Designing a nanobody against a bacterial chemotaxis protein

The site on this bacterial chemotaxis protein poses a problem of mixed chemistry. Its helices carry acidic and basic side chains close together, with nonpolar patches between them, so a binder residue that suits one neighbor may be at odds with the next. The binder here is a nanobody, and each mutant is made from the running best and compared with it. All structures and effects on binding are computed, and none has been tested experimentally.

Target sequence: MSKDSKTLLVGIFDQLRVLRATVAELESVAEIEVDALRGRQTVDVDDSIHLSFMKLQDQIGEMEETLATIAEATGEIPKL

Starting nanobody: QVQLQESGGGLVQAGGSLRLSCAASGSILSIYSADWDRQAPGKQRELVATILSSGSTLYADSVKGRFTISRDNAKNTVYLQMNSLKPEDTAVYYCNAFIRGGDGRLREYWGQGTQVTVSS

In silico complex, binder last:
């Protein structure tokens, strides 16, 4: 695989790490907003938000695993 | 409060080895994933090694075959074994991890960095 292709693969992993951090930050912000409204909100709303963010994190994890498999298959993994 | 602390850096001759540690402390359920990044003076920070939630690992081309990332979940610690060190590996090494805290939430943490200097 070319040097440019290796650079792109590493770059995509970096972008996925940034996405994971952004999703984690958004959950933190959403949690603060739910706390601010807790006199008007139910526990069901808070649980639904948390489950949605857990699903997003799992999907990012699946993308990372797929990309690692592509990198291994294309020879981006170094010789032992 | 969760904190990451790197250790194990220092001065080493070319061809030598160092083992970096990144210990997570505080209210922690688990380390989900972790990375080692490095930054040499005047250069952009670059991703060196990753260990994914599954335990799968990935390495930058410049360190493949020489560096090994690993994780000890019982100690909440991530390691970077660095062998066959070259002067080009001289940098501040940063630990990054996504950690599930005691509240069940996943968050990103960075350590303060540890200097690795490889002399020729």
């Amino acid at each position: 695989m070319s040097k440019d292709s290796k650079t792109l693969l590493v770059g995509i992993f970096d972008q996925l790490r940034v996405l994971r951090a952004t999703v984690a930050e958004l959950e933190s912000v959403a949690e603060i907003e739910v706390d601010a409204l807790r006199g008007r909100q139910t526990v069901d709303v808070d649980d639904s938000i948390h489950l949605s963010f857990m699903k997003l994190q799992d999907q990012i994890g699946e993308m990372e695993e797929t990309l690692a498999t592509i990198a291994e298959a294309t020879g981006e993994i170094p010789k032992l | 409060q969760v904190q990451l602390q790197e250790s194990g850096g220092g001065l080493v001759q070319a061809g030598g080895s160092l083992r970096l540690s990144c210990a997570a402390s505080g209210s922690i359920l688990s380390i989900y994933s972790a990375d080692w990044d490095r930054q040499a003076p005047g250069k952009q920070r670059e991703l060196v090694a990753t260990i994914l939630s599954s335990g799968s690992t990935l390495y930058a081309d410049s360190v493949k075959g020489r560096f090994t990332i690993s994780r000890d979940n019982a100690k909440n610690t991530v390691y970077l074994q660095m062998n066959s060190l070259k002067p080009e590996d001289t940098a501040v090494y940063y630990c990054n991890a996504f950690i599930r805290g005691g509240d069940g939430r996943l968050r990103e943490y960075w350590g303060q960095g540890t200097q690795v200097t490889v002399s020729s």

Residues are numbered sequentially along each chain, without an antibody scheme. In the starting model, nanobody Asp35 and Asp37 pair with target Arg17, CDR2 lies against target Phe13, Glu64 and Glu65, and CDR3 reaches target Glu27, Glu31 and His50.

The first mutant has arginine in place of Ser33, a CDR1 residue with no consistent target contact. With this swap applied, binding is predicted to improve, and the mutant becomes the running best. Arg33 forms a salt bridge with target Glu64, hydrogen-bonds to the backbone of target Phe13 and rests against both Phe13 and Arg17. Its length probably gives it partners that serine cannot reach, outweighing the nearby positive charge of target Arg17.

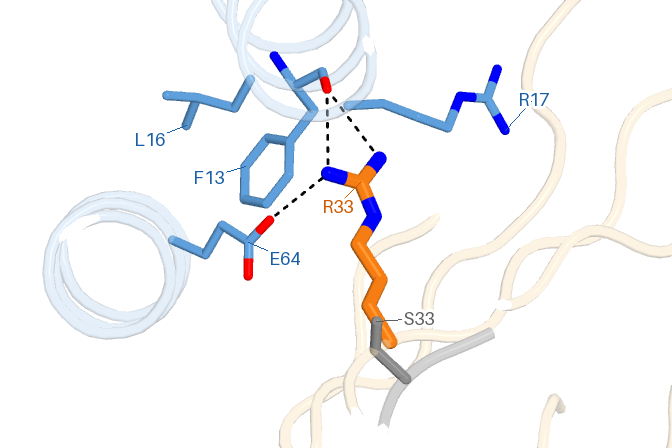
Arginine (orange) in place of nanobody Ser33 (gray), with target Phe13, Leu16, Arg17 and Glu64 in blue. Throughout, dashed lines are the polar contacts of just the one model drawn; only those that persist from model to model count as bonds in the text.

Next come arginine in place of Tyr32 in CDR1 and lysine in place of Ser56 in CDR2. The tyrosine only grazes target Arg20, Gln57 and Asp58, while the serine hydrogen-bonds to target Glu65. For this pair the predicted verdict is favorable, and both swaps are carried forward. Arg32 forms a salt bridge with target Asp58, despite lying near target Arg20. Lys56 pairs with target Glu65 and lies along Ala68, Thr69 and Glu72. Either new charge pair could explain the gain.

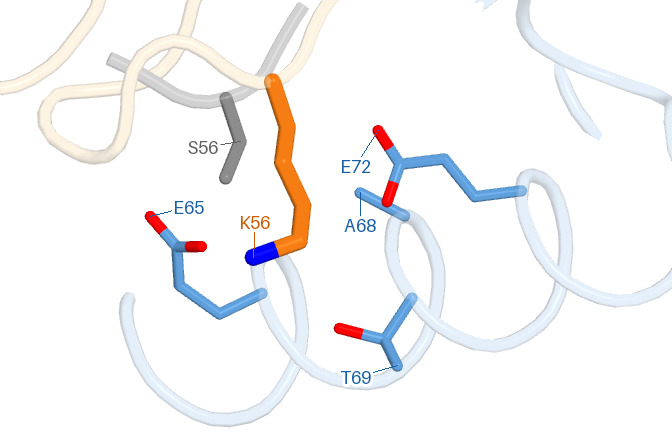
Lysine in place of Ser56, with target Glu65, Ala68, Thr69 and Glu72.

Another mutant puts isoleucine in place of both Arg33, the partner of target Glu64, and Leu58, a CDR2 residue touching target Leu9, Val10, Phe13 and Ile77. Modeled target engagement is greatly reduced relative to the running best. Ile33 touches only target Arg20, and Ile58 keeps just target Phe13 and Ile77. Losing the arginine's polar bonds is a likely cause, though the thinner nonpolar contact may contribute.

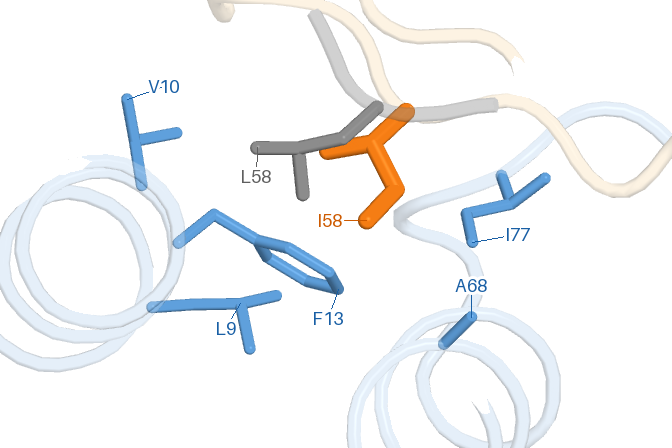
Isoleucine in place of Leu58, with target Leu9, Val10, Phe13 and Ile77.

Asparagine in place of Ser54 comes with glutamate in place of Phe98. The CDR2 serine hydrogen-bonds to target Glu65, and the CDR3 phenylalanine lies against target Arg17, Arg20 and Ala21. Introducing both is expected to lower binding sharply. The model gives no reliable bound arrangement, so there are no contacts to explain the loss or divide it between the swaps.

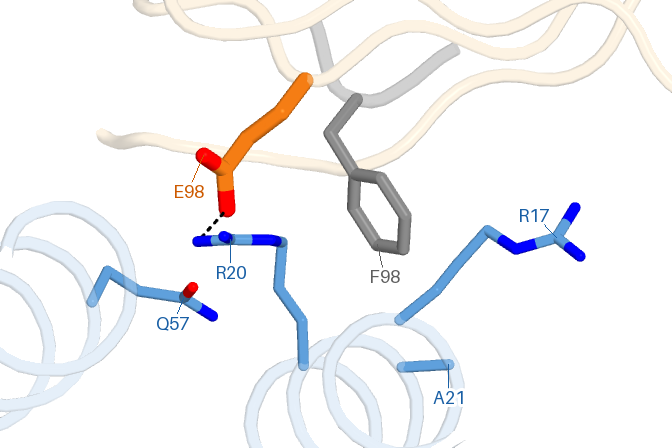
Glutamate in place of Phe98, with target Arg17, Arg20, Ala21 and Gln57.

Methionine in place of Leu106 changes a CDR3 residue that rests on target Gln57. The computed binding outlook is neutral, and leucine stays. Methionine makes the same contact, as might be expected of a similarly sized nonpolar side chain. The salt bridge from nanobody Arg32 to target Asp58 disappears at no apparent cost.

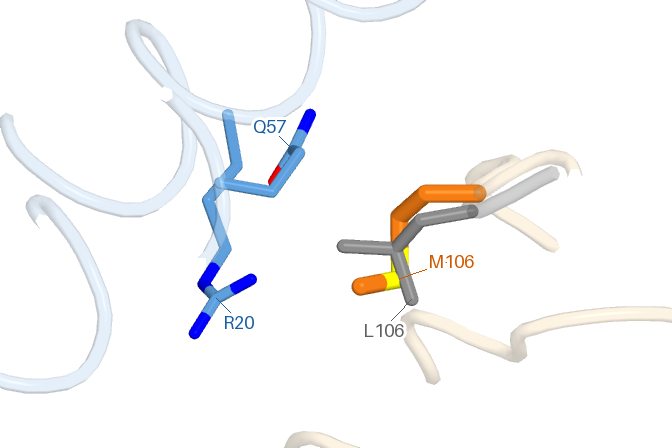
Methionine in place of Leu106, with target Arg20 and Gln57.

The next mutant has asparagine in place of Arg33 and arginine in place of Lys56. Arg33 bonds to target Phe13 and Glu64, and Lys56 pairs with target Glu65. With these swaps applied, predicted binding is much weaker. Asn33 makes only a hydrogen bond to target Glu64, whereas Arg56 keeps the lysine's salt bridge and adds bonds to target Thr69, Glu72 and the Glu65 backbone. The contacts suggest that the damage comes from position 33.

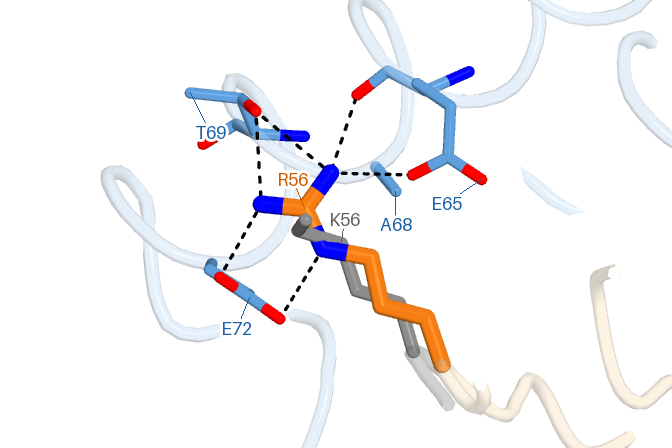
Arginine in place of Lys56, with target Glu65, Ala68, Thr69 and Glu72.

A broader mutant combines glycine in place of Arg32, glutamate in place of both Asp35 and Lys56, and leucine in place of Phe98. The first three pair with target Asp58, Arg17 and Glu65 respectively, and the ring covers target Arg17, Arg20 and Ala21. The modeled verdict on binding is strongly unfavorable. No dependable complex emerges. Repulsion between nanobody Glu56 and the target's glutamates is plausible, but no one swap can be blamed.

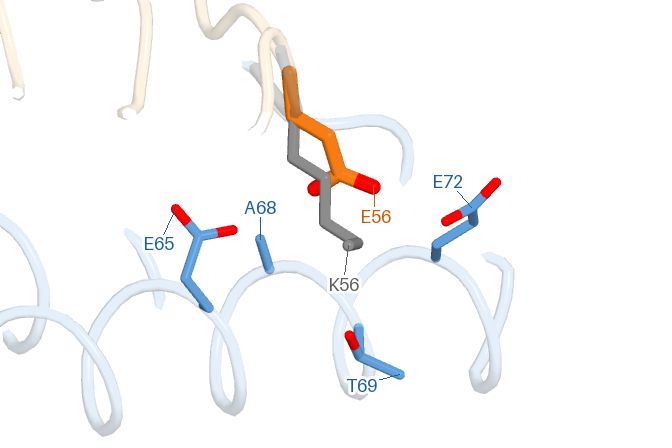
Glutamate in place of Lys56, with target Glu65, Ala68, Thr69 and Glu72.

Arginine in place of Lys56, the partner of target Glu65, now comes with three CDR3 swaps: serine in place of Gly104, threonine in place of Leu106 and aspartate in place of Glu108. Gly104 skims target His50, Leu106 rests on target Gln57, and Glu108 brushes target Arg17 and Ala21. Predicted engagement improves relative to the running best, and all four swaps are kept.

Arg56 forms salt bridges with target Glu65 and Glu72, hydrogen-bonds to target Thr69 and the Glu65 backbone, and lies against target Ala68 and Leu80. Ser104 hydrogen-bonds to target His50, Thr106 still meets target Gln57, and Asp108 settles on target Ala21. Arginine's broad guanidinium group can serve several partners at once, which may suit this acidic stretch, although its share of the gain is not isolated.

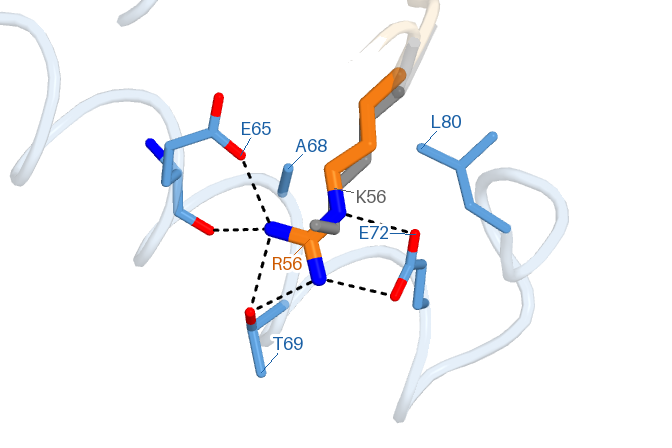
Arginine in place of Lys56, with target Glu65, Ala68, Thr69, Glu72 and Leu80.

Lysine in place of Arg32 and isoleucine in place of Arg56 alter the residues paired with target Asp58 and with target Glu65 and Glu72, respectively. Introducing them is predicted to lower binding. Lys32 only grazes target Arg20, and Ile56 touches just target Ala68. Nanobody Arg100 takes over the pairing with target Asp58, but this apparently does not make up for the lost polar bonds.

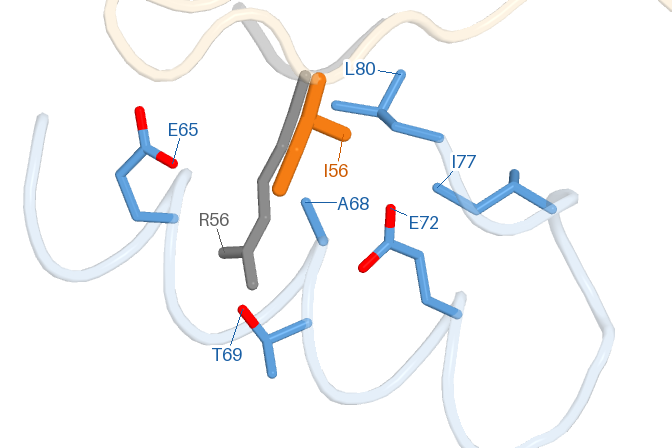
Isoleucine in place of Arg56, with target Glu65, Ala68, Thr69 and Glu72.

Tyrosine in place of Arg33 is combined with alanine in place of Asp108. The arginine engages target Phe13, Arg17 and Glu64, and the aspartate touches target Ala21. The computed outlook for binding is strongly negative. The nanobody cannot be placed with confidence, which leaves the cause uncertain, though tyrosine could not reproduce arginine's salt bridge.

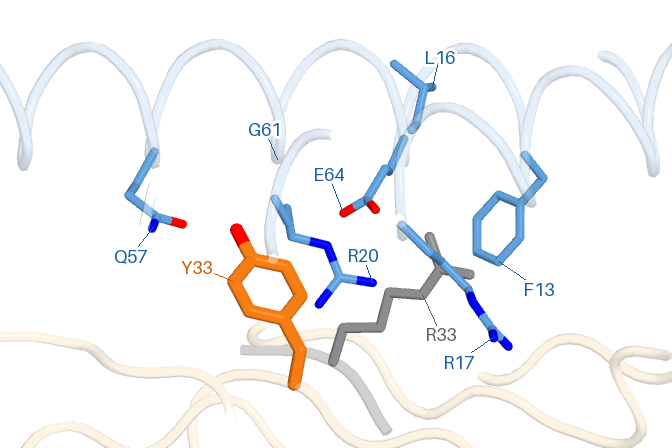
Tyrosine in place of Arg33, with target Phe13, Arg17, Arg20 and Glu64.

Tyrosine in place of Phe98 adds a hydroxyl to the ring lying on target Arg17, Arg20 and Ala21. With this swap alone, predicted binding is reduced. Tyr98 keeps those contacts and adds a hydrogen bond to the backbone of target Arg17, while nanobody Arg32 loses its contact with target Arg20 and Gln57. The hydroxyl may disturb nearby packing by more than its new bond repays.

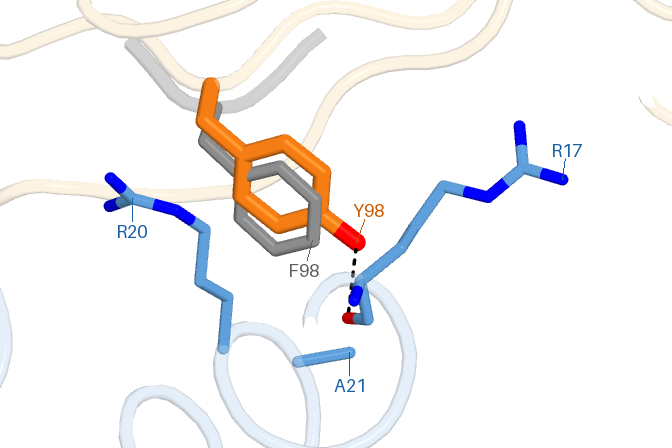
Tyrosine in place of Phe98, with target Arg17, Arg20 and Ala21.

Another mutant carries glycine in place of Arg33, valine in place of Asp35, proline in place of Leu52 and leucine in place of Phe98. Leu52, in CDR2, touches target Phe13, Glu64 and Glu65, and the other three all touch target Arg17. For this set the predicted verdict is very unfavorable, with no trustworthy bound structure. Removing several partners of target Arg17 could be responsible, as could proline's constraint on the backbone.

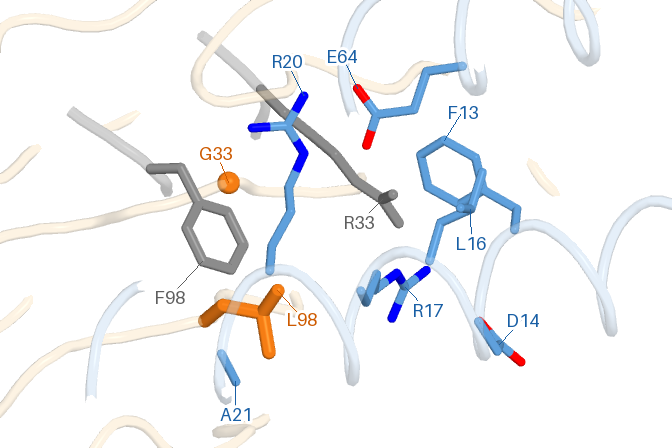
Glycine in place of Arg33 and leucine in place of Phe98, with target Phe13, Arg17, Arg20 and Glu64.

Glutamine in place of Gly55 adds a side chain where CDR2 just brushes target Leu80. Modeled engagement is comparable to that of the running best, which is retained. The glutamine makes the same marginal contact, suggesting that this position lies at the rim of the interface.

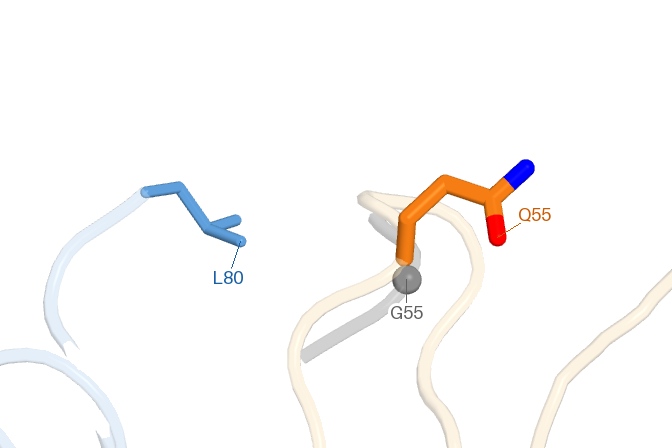
Glutamine in place of Gly55, with target Leu80.

Valine in place of Leu58 shortens a side chain that now touches target Leu9, Val10 and Phe13. Introducing it is expected to leave binding about the same, and it is not adopted. Val58 keeps target Leu9 and Phe13, while nanobody Leu47 picks up target Val10, perhaps compensating for the shorter reach.

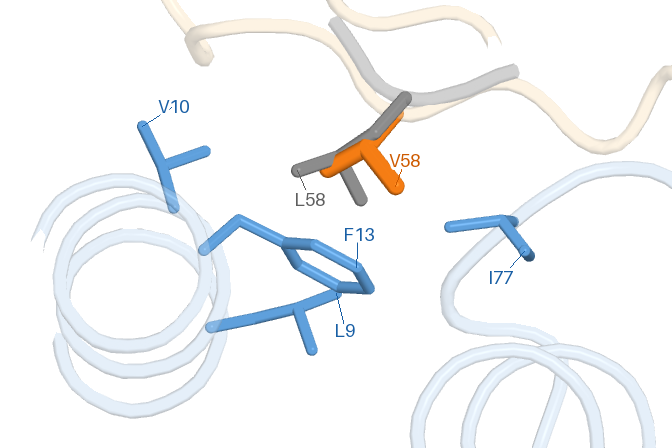
Valine in place of Leu58, with target Leu9, Val10, Phe13 and Ile77.

Phenylalanine in place of Leu52 enlarges the residue lying against target Phe13, Glu64 and Glu65. The predicted binding outlook is negative. The ring keeps the first two contacts but loses target Glu65, and nanobody Arg32, Leu47 and Leu58 each give up some packing. The extra bulk probably shifts how the surfaces meet.

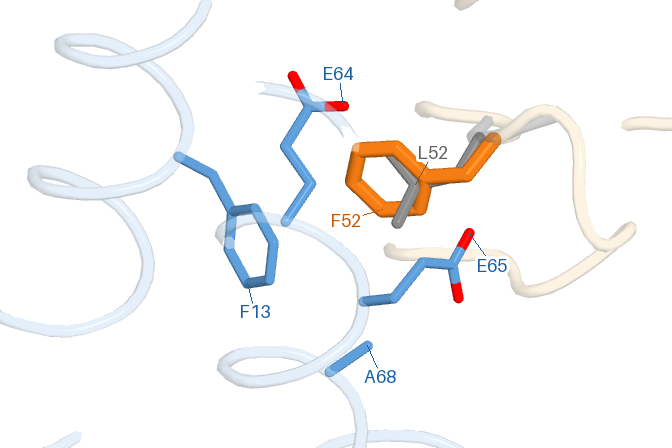
Phenylalanine in place of Leu52, with target Phe13, Glu64, Glu65 and Ala68.

Alanine in place of Arg56 comes with tyrosine in place of Arg105. The former arginine pairs with target Glu65 and Glu72, and the latter, in CDR3, with target Glu27 and Glu31. With both swaps applied, computed binding falls steeply. Ala56 hardly reaches the target, while Tyr105 lies against target Glu27, Glu31 and His50 and hydrogen-bonds to Glu31. Losing salt bridges at both acidic patches is the likely reason, though the two effects cannot be separated.

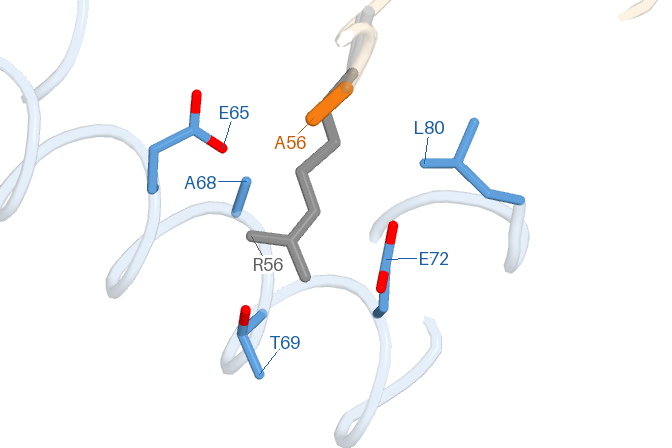
Alanine in place of Arg56, with target Glu65, Ala68, Thr69, Glu72 and Leu80.

Glutamate in place of Phe98, this time alone, puts a charge where the ring meets target Arg17, Arg20 and Ala21. The modeled verdict is unfavorable for binding. Glu98 forms a salt bridge with target Arg20 but loses the other two contacts, and nanobody Arg32 comes away from target Arg20 and Gln57. This spot seems to prefer a nonpolar ring lying against the arginines to a complementary charge.

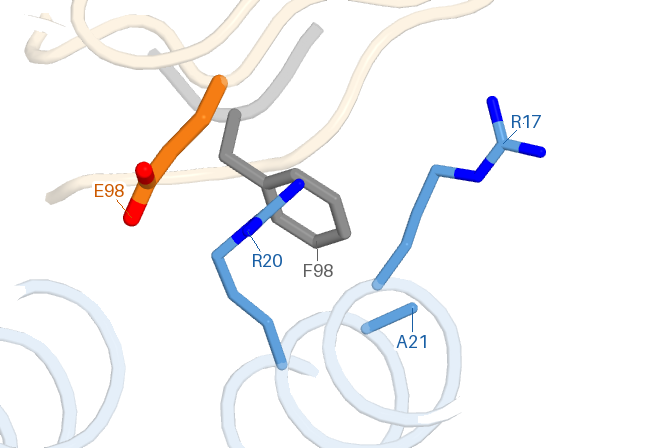
Glutamate in place of Phe98, with target Arg17, Arg20 and Ala21.

A further mutant has leucine in place of Arg33, isoleucine in place of Thr57, serine in place of Thr106 and tyrosine in place of Asp108. Arg33 bonds to target Phe13 and Glu64, Thr57 in CDR2 skims target Ile77, and the CDR3 pair touch target Gln57 and Ala21. Predicted engagement is far below that of the running best. No credible complex is available to explain this, although it matches the other mutants that replace Arg33.

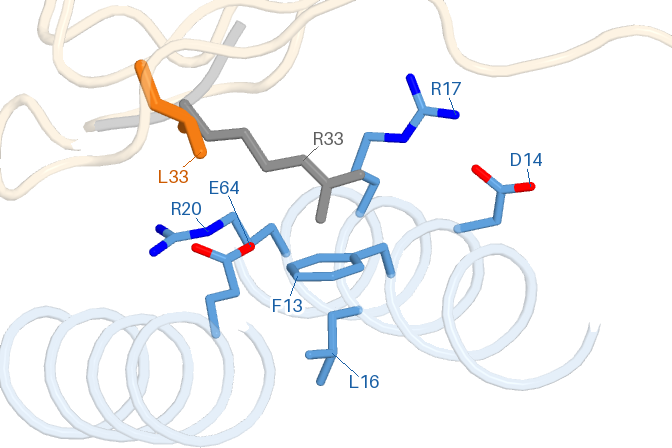
Leucine in place of Arg33, with target Phe13, Arg17, Arg20 and Glu64.

Arginine in place of Gly55 brings a positive charge to the position that grazes target Leu80. Introducing it is predicted to leave binding essentially intact, and glycine stays. Like glutamine, arginine finds no firm partner here. The hydrogen bond from nanobody Ser104 to target His50 is lost, which suggests that it contributes little.

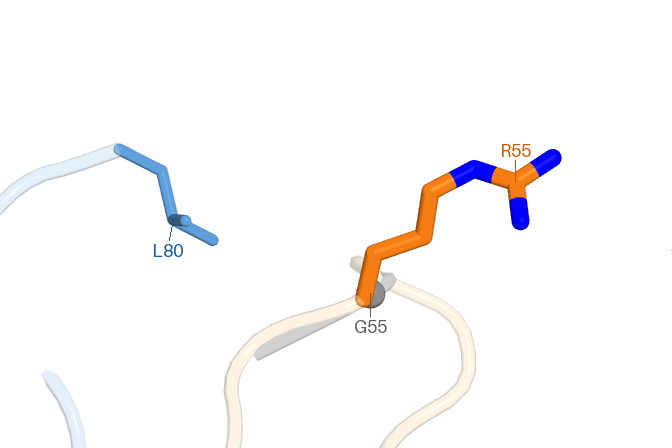
Arginine in place of Gly55, with target Leu80.

The best design overall carries Arg32, Arg33, Arg56, Ser104, Thr106 and Asp108. It is predicted to bind far better than the starting nanobody, with moderate confidence in the modeled interface.

Final nanobody: QVQLQESGGGLVQAGGSLRLSCAASGSILSIRRADWDRQAPGKQRELVATILSSGRTLYADSVKGRFTISRDNAKNTVYLQMNSLKPEDTAVYYCNAFIRGGDSRTRDYWGQGTQVTVSS

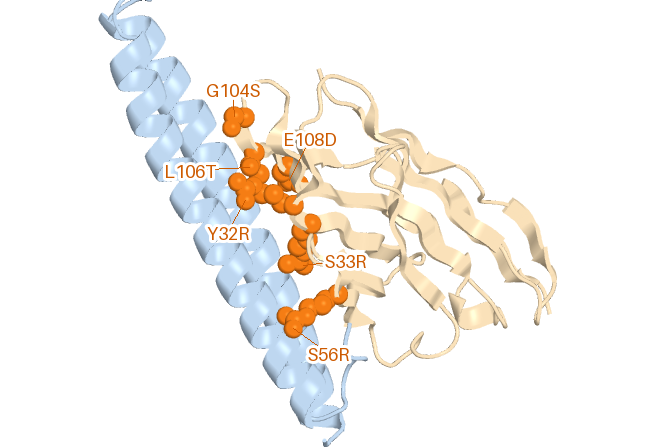
The final complex, with the target in pale blue, the nanobody in pale orange and the side chains that differ from the start as orange spheres.

The predictions favor a binder that reaches this target's acidic residues with long, positive side chains. The clearest case is arginine at nanobody position 33, which links target Glu64 to the Phe13 backbone. It helps as a single swap, and every mutant that replaces it fares far worse, though always with other swaps present. Arginines at position 56, facing target Glu65 and Glu72, and position 105, facing target Glu27 and Glu31, are supported only by combined swaps. The same holds for Arg32, whose salt bridge to target Asp58 appears dispensable. Nanobody Asp35 and Asp37 supply the opposite charge for target Arg17, although neither is varied alone.

Between these charge pairs, the models favor nonpolar side chains of the right size on the nanobody: phenylalanine at 98, leucine at 52, and leucine or valine at 58. Positions 55 and 106 appear more tolerant. The predictions argue against short or uncharged replacements for the interface arginines, an aromatic ring at 52, and a hydroxyl or negative charge at 98, where even a new hydrogen bond or salt bridge comes with weaker predicted binding.